# Designing a minibinder against a DUF1508 domain-containing protein

How can a small helical protein grip a surface where greasy side chains lie among charged and polar ones? Covering nonpolar atoms releases water favorably, but burying a polar group is costly unless it finds a partner. That is the problem posed by the strands and loops of this DUF1508 domain-containing protein from a Desulfuromonadales bacterium.

Target sequence: MMTTKGLPQIEIRRAGSQEFYFVFRLPSDGIFISIFFENISDVTAAIENIQRHSKINEYYLLETTPTEQTYFIFKPKIKGPIGQSTMYDHVSAMKSGLQYMKKHLLSAEIVDLTP

Starting 70-residue binder: QNLSNFSSDEQIEIYELAHKLNKKISKKLGIKLSPEVFMEKYPDVIIYLYKNKISEKEAIKILKEKIKKA

This is the structural model for those sequences.
């Protein structure tokens, strides 16, 4: 029996009226989740932006919470953050998720999961 | 418990819950909390509310009390 995992995908999702966002799934059940936007066109523009700049190290800000969990934020220099990763217990896991995102985000398939 | 102990699907649900509560509490208390900072400051509370399936009304009460004590 072969265990398969789908190709890297960016999922467009809807949380409510005028509340759309995207998710990119990371290894070990991690996620990168975007901020919430008012419409799908803003989400699509954000996805294009993050894909185009996905290998620019300076746009990934590494953070630590007061409870010593770690995560990363994607923030272009001029605009506010586009999104953030899950909060990890270990820096090594956070860095592994970050490297996975830098490697695979540009080529990820975009899947519209909105109702 | 830690957010990393949940499946990716559960984590998505937790973040959606946090966003929903952030909007309602920000409106009720006149506080401006961005969604990312909200999860940084109150992750344990949000996870508790998610795991115990606390109603929205009761969740707002609990979060308001935690915010007042901070």
């Amino acid at each position: 029996m072969m265990t398969t995992k789908g190709l890297p995908q960016i999922e467009i999702r809807r949380a409510g009226s005028q509340e759309f966002y995207f998710v990119f799934r990371l290894p070990s059940d991690g996620i990168f989740i975007s901020i919430f936007f008012e419409n799908i066109s803003d989400v699509t523009a954000a996805i294009e932006n993050i894909q185009r700049h996905s290998k620019i190290n300076e746009y990934y800000l590494l953070e630590t919470t007061p409870t010593e969990q770690t995560y990363f934020i994607f923030k272009p220099k001029i605009k506010g953050p586009i999104g953030q990763s899950t909060m990890y217990d270990h820096v090594s896991a956070m860095k592994s998720g970050l490297q996975y995102m830098k490697k695979h985000l540009l080529s990820a398939e975009i899947v519209d999961l909105t109702p | 418990q830690n957010l990393s102990n949940f499946s990716s699907d559960e984590q998505i649900e937790i973040y959606e819950l946090a966003h929903k509560l952030n909007k309602k509490i920000s409106k009720k208390l006149g506080i401006k909390l961005s969604p990312e900072v909200f999860m940084e400051k109150y992750p344990d509370v949000i996870i508790y509310l998610y795991k115990n399936k606390i109603s929205e009304k009761e969740a707002i009460k609990i979060l308001k009390e935690k915010i007042k004590k901070a």

All structures and binding effects here are computed, and none has been tested experimentally. Each mutant is compared with the parent sequence, meaning the best design so far. Swaps always refer to the binder.

## 1. What do S7R and Y15L do?

The mutant is predicted to bind more weakly. On helix 1, binder Tyr15 lies against target Ile31 and Ile33 and hydrogen-bonds to Gln84, whereas leucine keeps only Ile33. Loop position 7 just grazes target Asp29 either way, so the lost ring is the likelier cause.

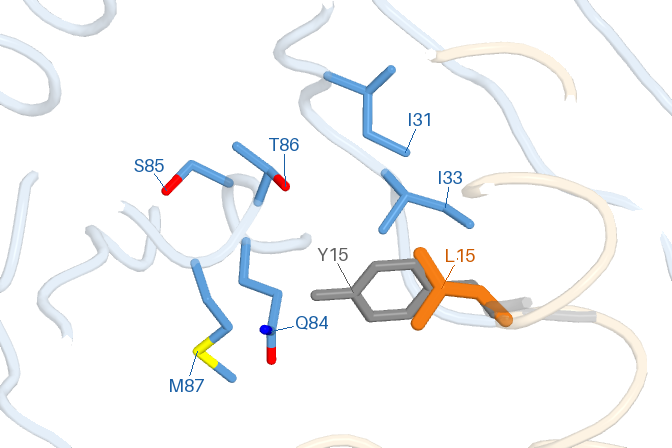
Y15L near target Ile31, Ile33 and Gln84, with the old side chain gray, the new one orange and target residues blue. In every panel, a dashed line is a polar contact in that particular model; only those that persist from model to model count as bonds in the text.

## 2. Does shortening two helix 1 side chains, with I12V and E16D, matter?

Predicted affinity decreases sharply. Valine keeps target Tyr21, Val23 and Ile31 but no longer reaches Arg13. Aspartate gives up the glutamate's packing on target Ala15 and Tyr21 and its hydrogen bond to Tyr21. Reach seems important, though either swap could be responsible.

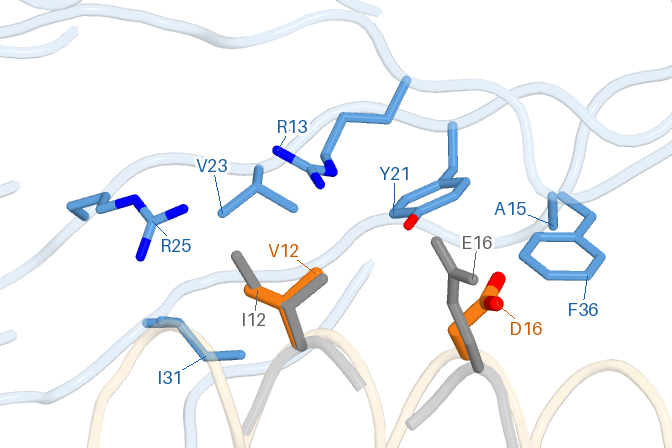
I12V and E16D beside target Arg13, Ala15, Tyr21 and Val23.

## 3. What follows from L3F and E40A?

Predicted affinity is about the same. In the binder's opening loop, Phe3 settles against target Met87. On helix 2, Ala40 touches target Tyr71 but loses the glutamate's hydrogen bond to it and its packing on Thr65 and Pro66. Gain and loss may cancel, or both may be small.

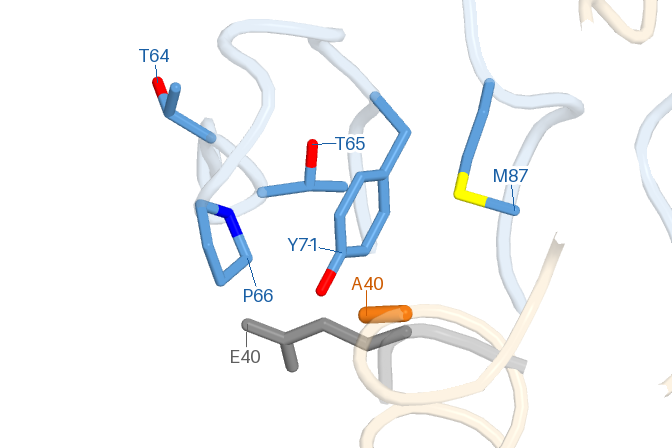
E40A near target Thr65, Pro66 and Tyr71.

## 4. How do N2R and S4K fare in the opening loop?

The mutant comes out level in the prediction. Binder Arg2 replaces a hydrogen bond to target Asp89 with a salt bridge and also reaches Gln69 and the Thr67 backbone. Lys4 rests against Asp89 without the serine's hydrogen bond. Water may compete too well for these polar pairings to add much.

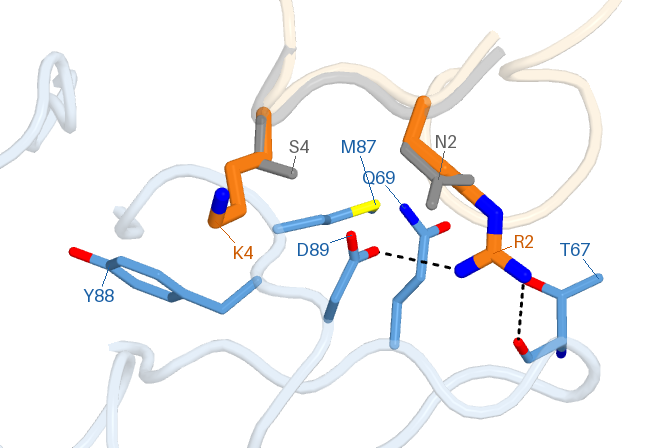
N2R and S4K near target Thr67, Gln69 and Asp89.

## 5. What happens with S8G and Q11M on helix 1?

These swaps are expected to reduce affinity. Glycine loses the serine's hydrogen bond to target Arg25, although its backbone bonds to Asp29. Methionine touches target Thr86 but cannot make the glutamine's hydrogen bonds to Thr86 and the Asp29 backbone. Glycine also tends to loosen helices, so both swaps are suspects.

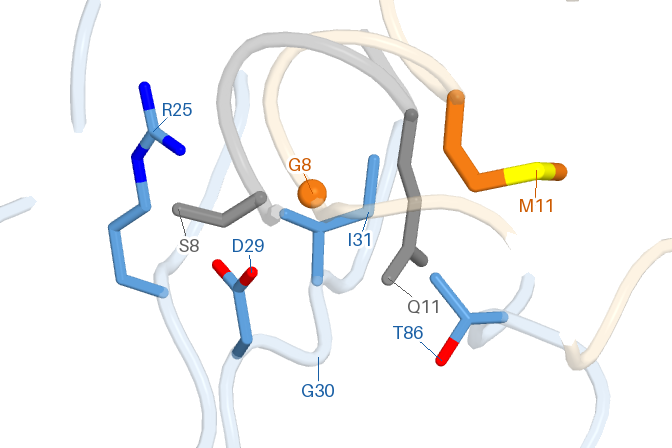
S8G and Q11M near target Arg25, Asp29 and Thr86.

## 6. How does helix 1 respond to D9F, Q11F and I12T?

The mutant falls far behind in the prediction. The swaps remove binder Asp9's salt bridge to target Arg25, Gln11's hydrogen-bonding amide and part of Ile12's nonpolar bulk. The model finds no reliable placement for this binder, so its new contacts cannot be interpreted.

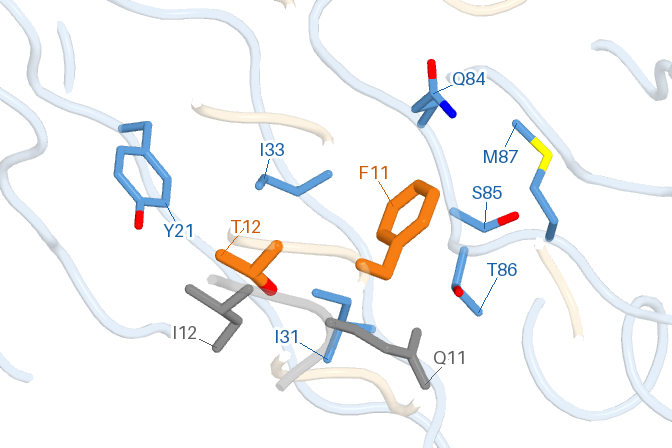
Q11F and I12T with target Tyr21, Ile31 and Thr86.

## 7. What comes of E16R, E36V and M39W across both helices?

This is expected to be a weaker binder. Arg16 keeps the hydrogen bond to target Tyr21 and adds one to the Arg14 backbone. Val36 only brushes target Ile73 and Gln84, while Trp39 packs against Met87. Binder Ile12 loses target Arg13 and Asn2 loses packing on Asp89, but the contacts offer no clear explanation.

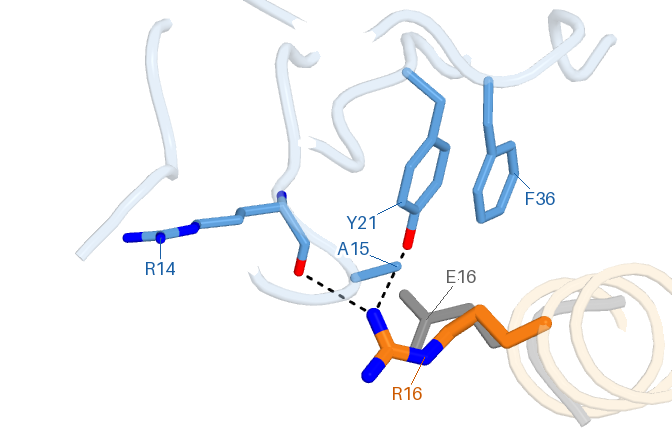
E16R beside target Arg14, Ala15 and Tyr21.

## 8. What is the effect of S4M and E36I?

The pair is expected to enhance affinity, and it becomes the parent sequence. Loop residue Met4 trades the serine's hydrogen bond to target Asp89 for packing on Thr86 and Tyr88. On helix 2, Ile36 fits against target Ile73, Pro81 and Gln84, where glutamate made little contact. Covering nonpolar surface probably helps, though the swaps' shares are unknown.

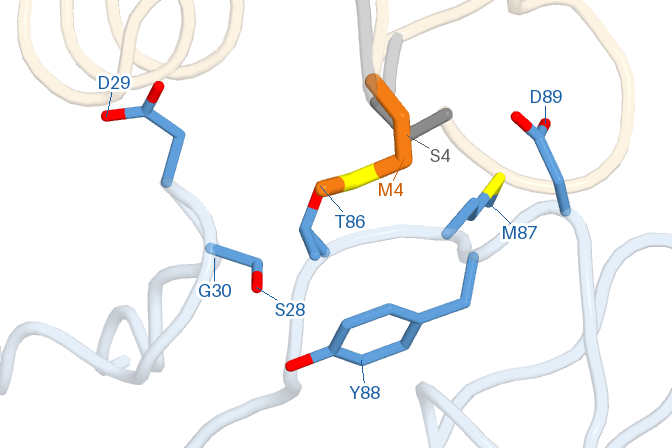
S4M near target Thr86, Tyr88 and Asp89.

## 9. What do the aromatic swaps L3F and I36Y change?

Predicted affinity hardly moves. Binder Phe3 adds target Thr86 to the leucine's contact with Met87. Tyr36 leaves target Ile73 and Pro81, instead touching Phe36 and hydrogen-bonding to the Ser34 backbone. This looks like an even exchange.

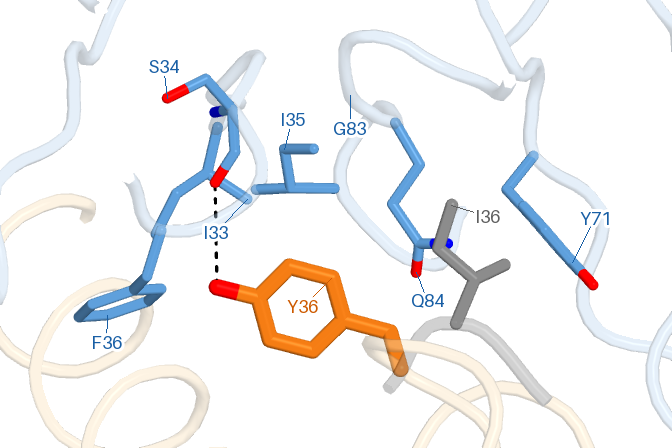
I36Y near target Ser34, Phe36 and Gln84.

## 10. How do Q11K, I36E and E40L work together?

The mutant is predicted to bind much more weakly. Lys11 keeps the hydrogen bond to the target's Asp29 backbone but not the one to Thr86. Glu36 gives up target Ile73 and Pro81, and Leu40 touches Tyr71 and Met87 without hydrogen-bonding. Placing charges near nonpolar surface may be the main cost.

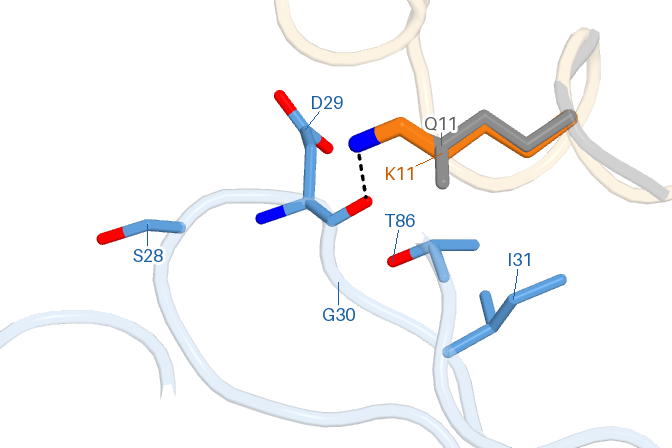
Q11K near target Asp29, Ile31 and Thr86.

## 11. What results from the charged residues of M4K, I36E and E40K?

Predicted affinity decreases. Lys4 keeps target Tyr88 and bonds to the Ser28 backbone but loses Thr86. Glu36 scarcely meets target Gln84, and Lys40 loses the hydrogen bond to Tyr71. This mutant shares I36E with the previous one, which hints that the lost isoleucine matters.

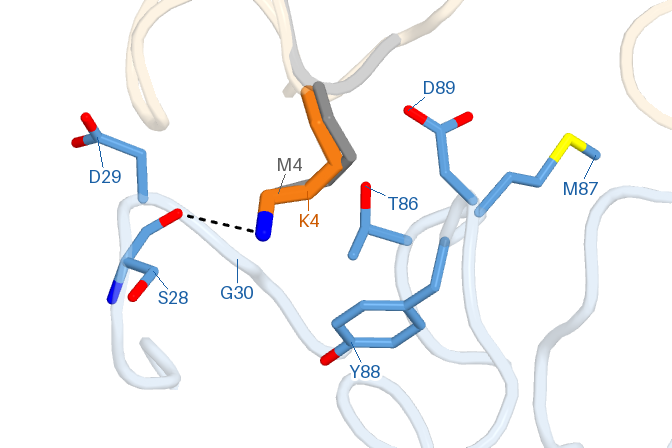
M4K near target Ser28, Thr86 and Tyr88.

## 12. Where do N2R, Y15F and P43V lead?

The mutant comes out ahead in the prediction and becomes the parent sequence. Arg2 again forms a salt bridge with target Asp89. Phe15 adds target Ile31 and Thr86 to the tyrosine's contacts with Ile33 and Gln84, perhaps fitting better without a hydroxyl. Val43 packs on target Met87, which proline only skimmed, and removing that proline may steady helix 2. No swap can be credited alone.

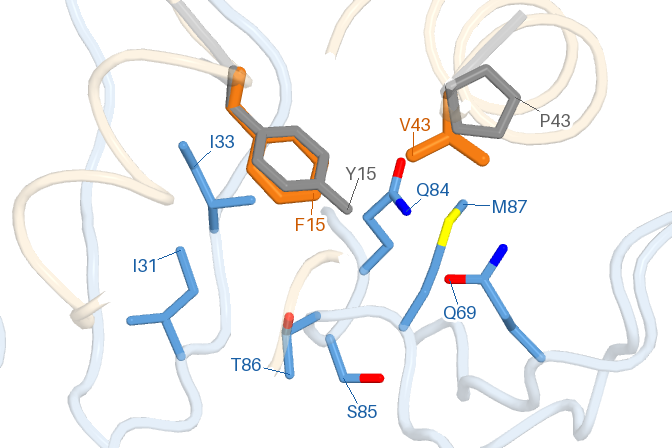
Y15F and P43V near target Ile31, Ile33, Thr86 and Met87.

## 13. What do the lysines of M4K, E13K and E40K do?

Predicted affinity stays roughly level. Lys4 loses the methionine's packing, and position 13 on helix 1 makes no lasting contact either way. Lys40 turns a like-charge approach to target Glu63 into a salt bridge, but drops the Tyr71 hydrogen bond. Although the parent differs, this result strengthens the suspicion against I36E in mutant 11.

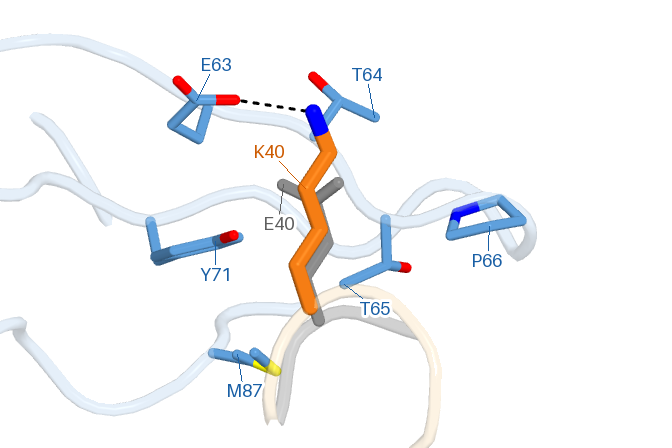
E40K near target Glu63 and Tyr71.

## 14. How much do R2V, K23Y and D44E matter?

The mutant is expected to bind about as tightly as its parent. Val2 keeps only target Gln69, Tyr23 on helix 1 loses the salt bridge to target Glu19, and Glu44 on helix 2 loses hydrogen bonds to target Thr67 and Gln69. These polar links appear dispensable.

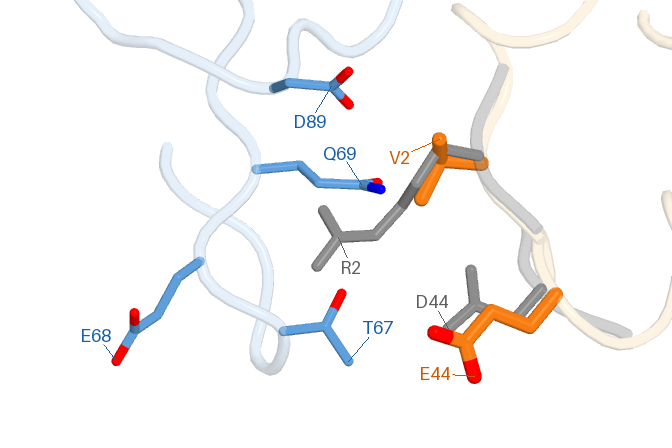
R2V and D44E near target Thr67, Gln69 and Asp89.

## 15. What about N5D, I36F and K41N?

The prediction is essentially unchanged. Binder Phe36 keeps the isoleucine's partners and adds target Ile35 and Gly83. Loop residue Asp5 brings a like charge near target Asp89, while Asn41 on helix 2 grazes target Pro66. Position 36 seems to have room for a ring, unless repulsion at Asp5 is masking a benefit.

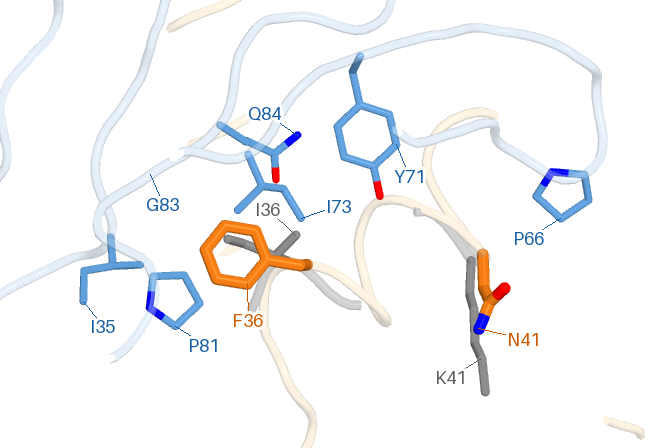
I36F and K41N near target Pro66, Ile73 and Pro81.

## 16. How does the binder take Q11Y, F15V and E40Q?

It is expected to be a far weaker binder. Tyr11 packs on target Ile31, Ile33 and Thr86 but loses the glutamine's hydrogen bonds. Val15 keeps target Ile33 and gains Phe36, yet loses Ile31, Gln84 and Thr86. Gln40 shifts its hydrogen bond from target Tyr71 to the Thr64 backbone. Earlier results make positions 11 and 15 the likelier causes.

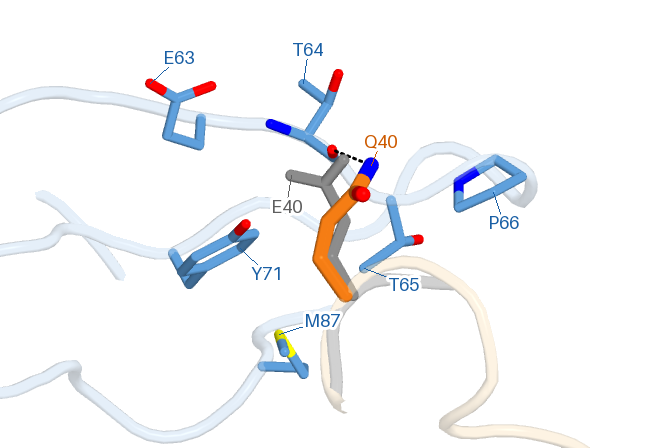
E40Q near target Thr64, Thr65 and Tyr71.

## 17. What difference do S8I, E40D and D44M make?

There is little difference in predicted affinity. Ile8 trades the hydrogen bond to target Arg25 for packing on Ile31, Asp40 keeps the glutamate's contacts, and Met44 touches target Thr67 without hydrogen-bonding. The salt bridges of binder Arg2 and Asp9 also disappear, suggesting that they are replaceable.

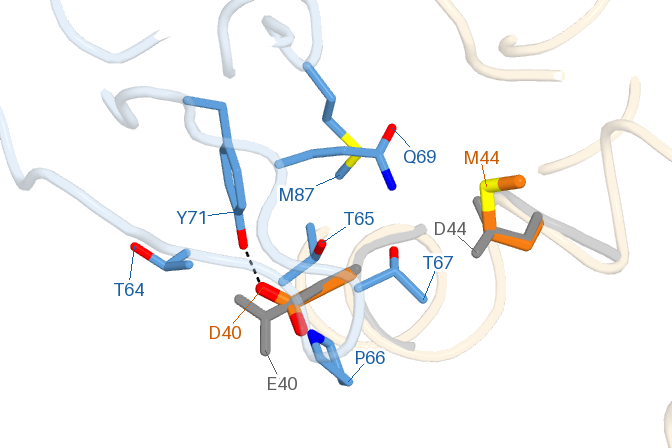
E40D and D44M near target Thr65, Thr67 and Tyr71.

## 18. What happens to the loop with R2N and M4F?

The mutant and its parent come out about even in the prediction. Asn2 hydrogen-bonds to target Asp89 in place of the salt bridge. Phe4 keeps target Thr86 and Tyr88, adds Ser28 and makes a backbone hydrogen bond with Met87. The loop seems to accept several solutions.

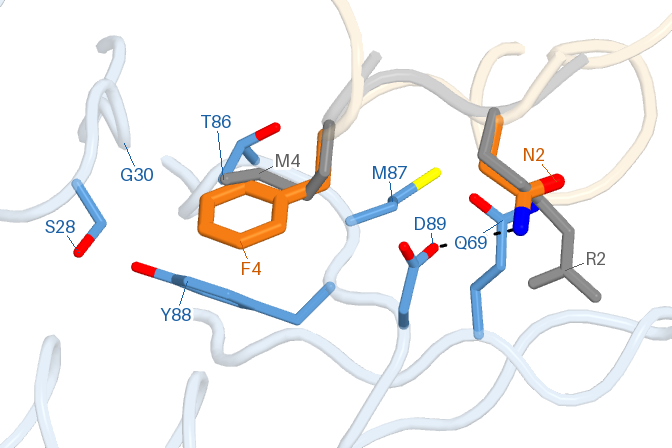
M4F and R2N near target Ser28, Thr86, Tyr88 and Asp89.

## What does this target want from a binder?

The best design is mutant 12, which carries N2R, S4M, Y15F, E36I and P43V. It is predicted to bind far more tightly than the starting design, with a confidently modeled interface.

Final sequence: QRLMNFSSDEQIEIFELAHKLNKKISKKLGIKLSPIVFMEKYVDVIIYLYKNKISEKEAIKILKEKIKKA

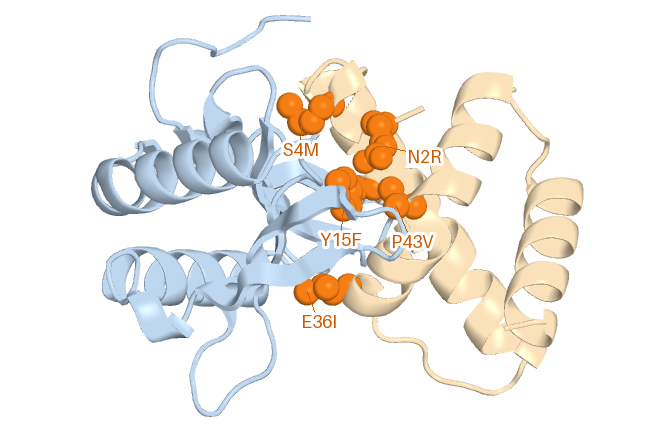
The final complex, with the target pale blue, the binder pale orange and side chains changed from the start as orange spheres.

Because the swaps come in groups, preferences at single positions are inferences. On helix 1, the predictions favor an aromatic ring at binder position 15 over target Ile31 and Ile33. They also favor Ile12 against target Tyr21 and Val23, Glu16 reaching target Tyr21, and Gln11 hydrogen-bonding to target Asp29 and Thr86. Every mutant that replaces Gln11, Ile12 or Glu16, or puts a smaller nonaromatic residue at 15, falls behind in the prediction.

On helix 2, the predictions favor isoleucine or a ring at binder position 36, near target Ile73, Pro81 and Gln84, and disfavor glutamate there. Nonpolar packing by binder Met4 on target Thr86 and Tyr88, and by Val43 on target Met87, accompanies the predicted gains. Binder positions 2, 23, 40 and 44 are more forgiving, and extra salt bridges bring no clear benefit. Overall, the predictions favor covering the target's nonpolar patches while preserving the hydrogen bonds of binder Gln11 and Glu16.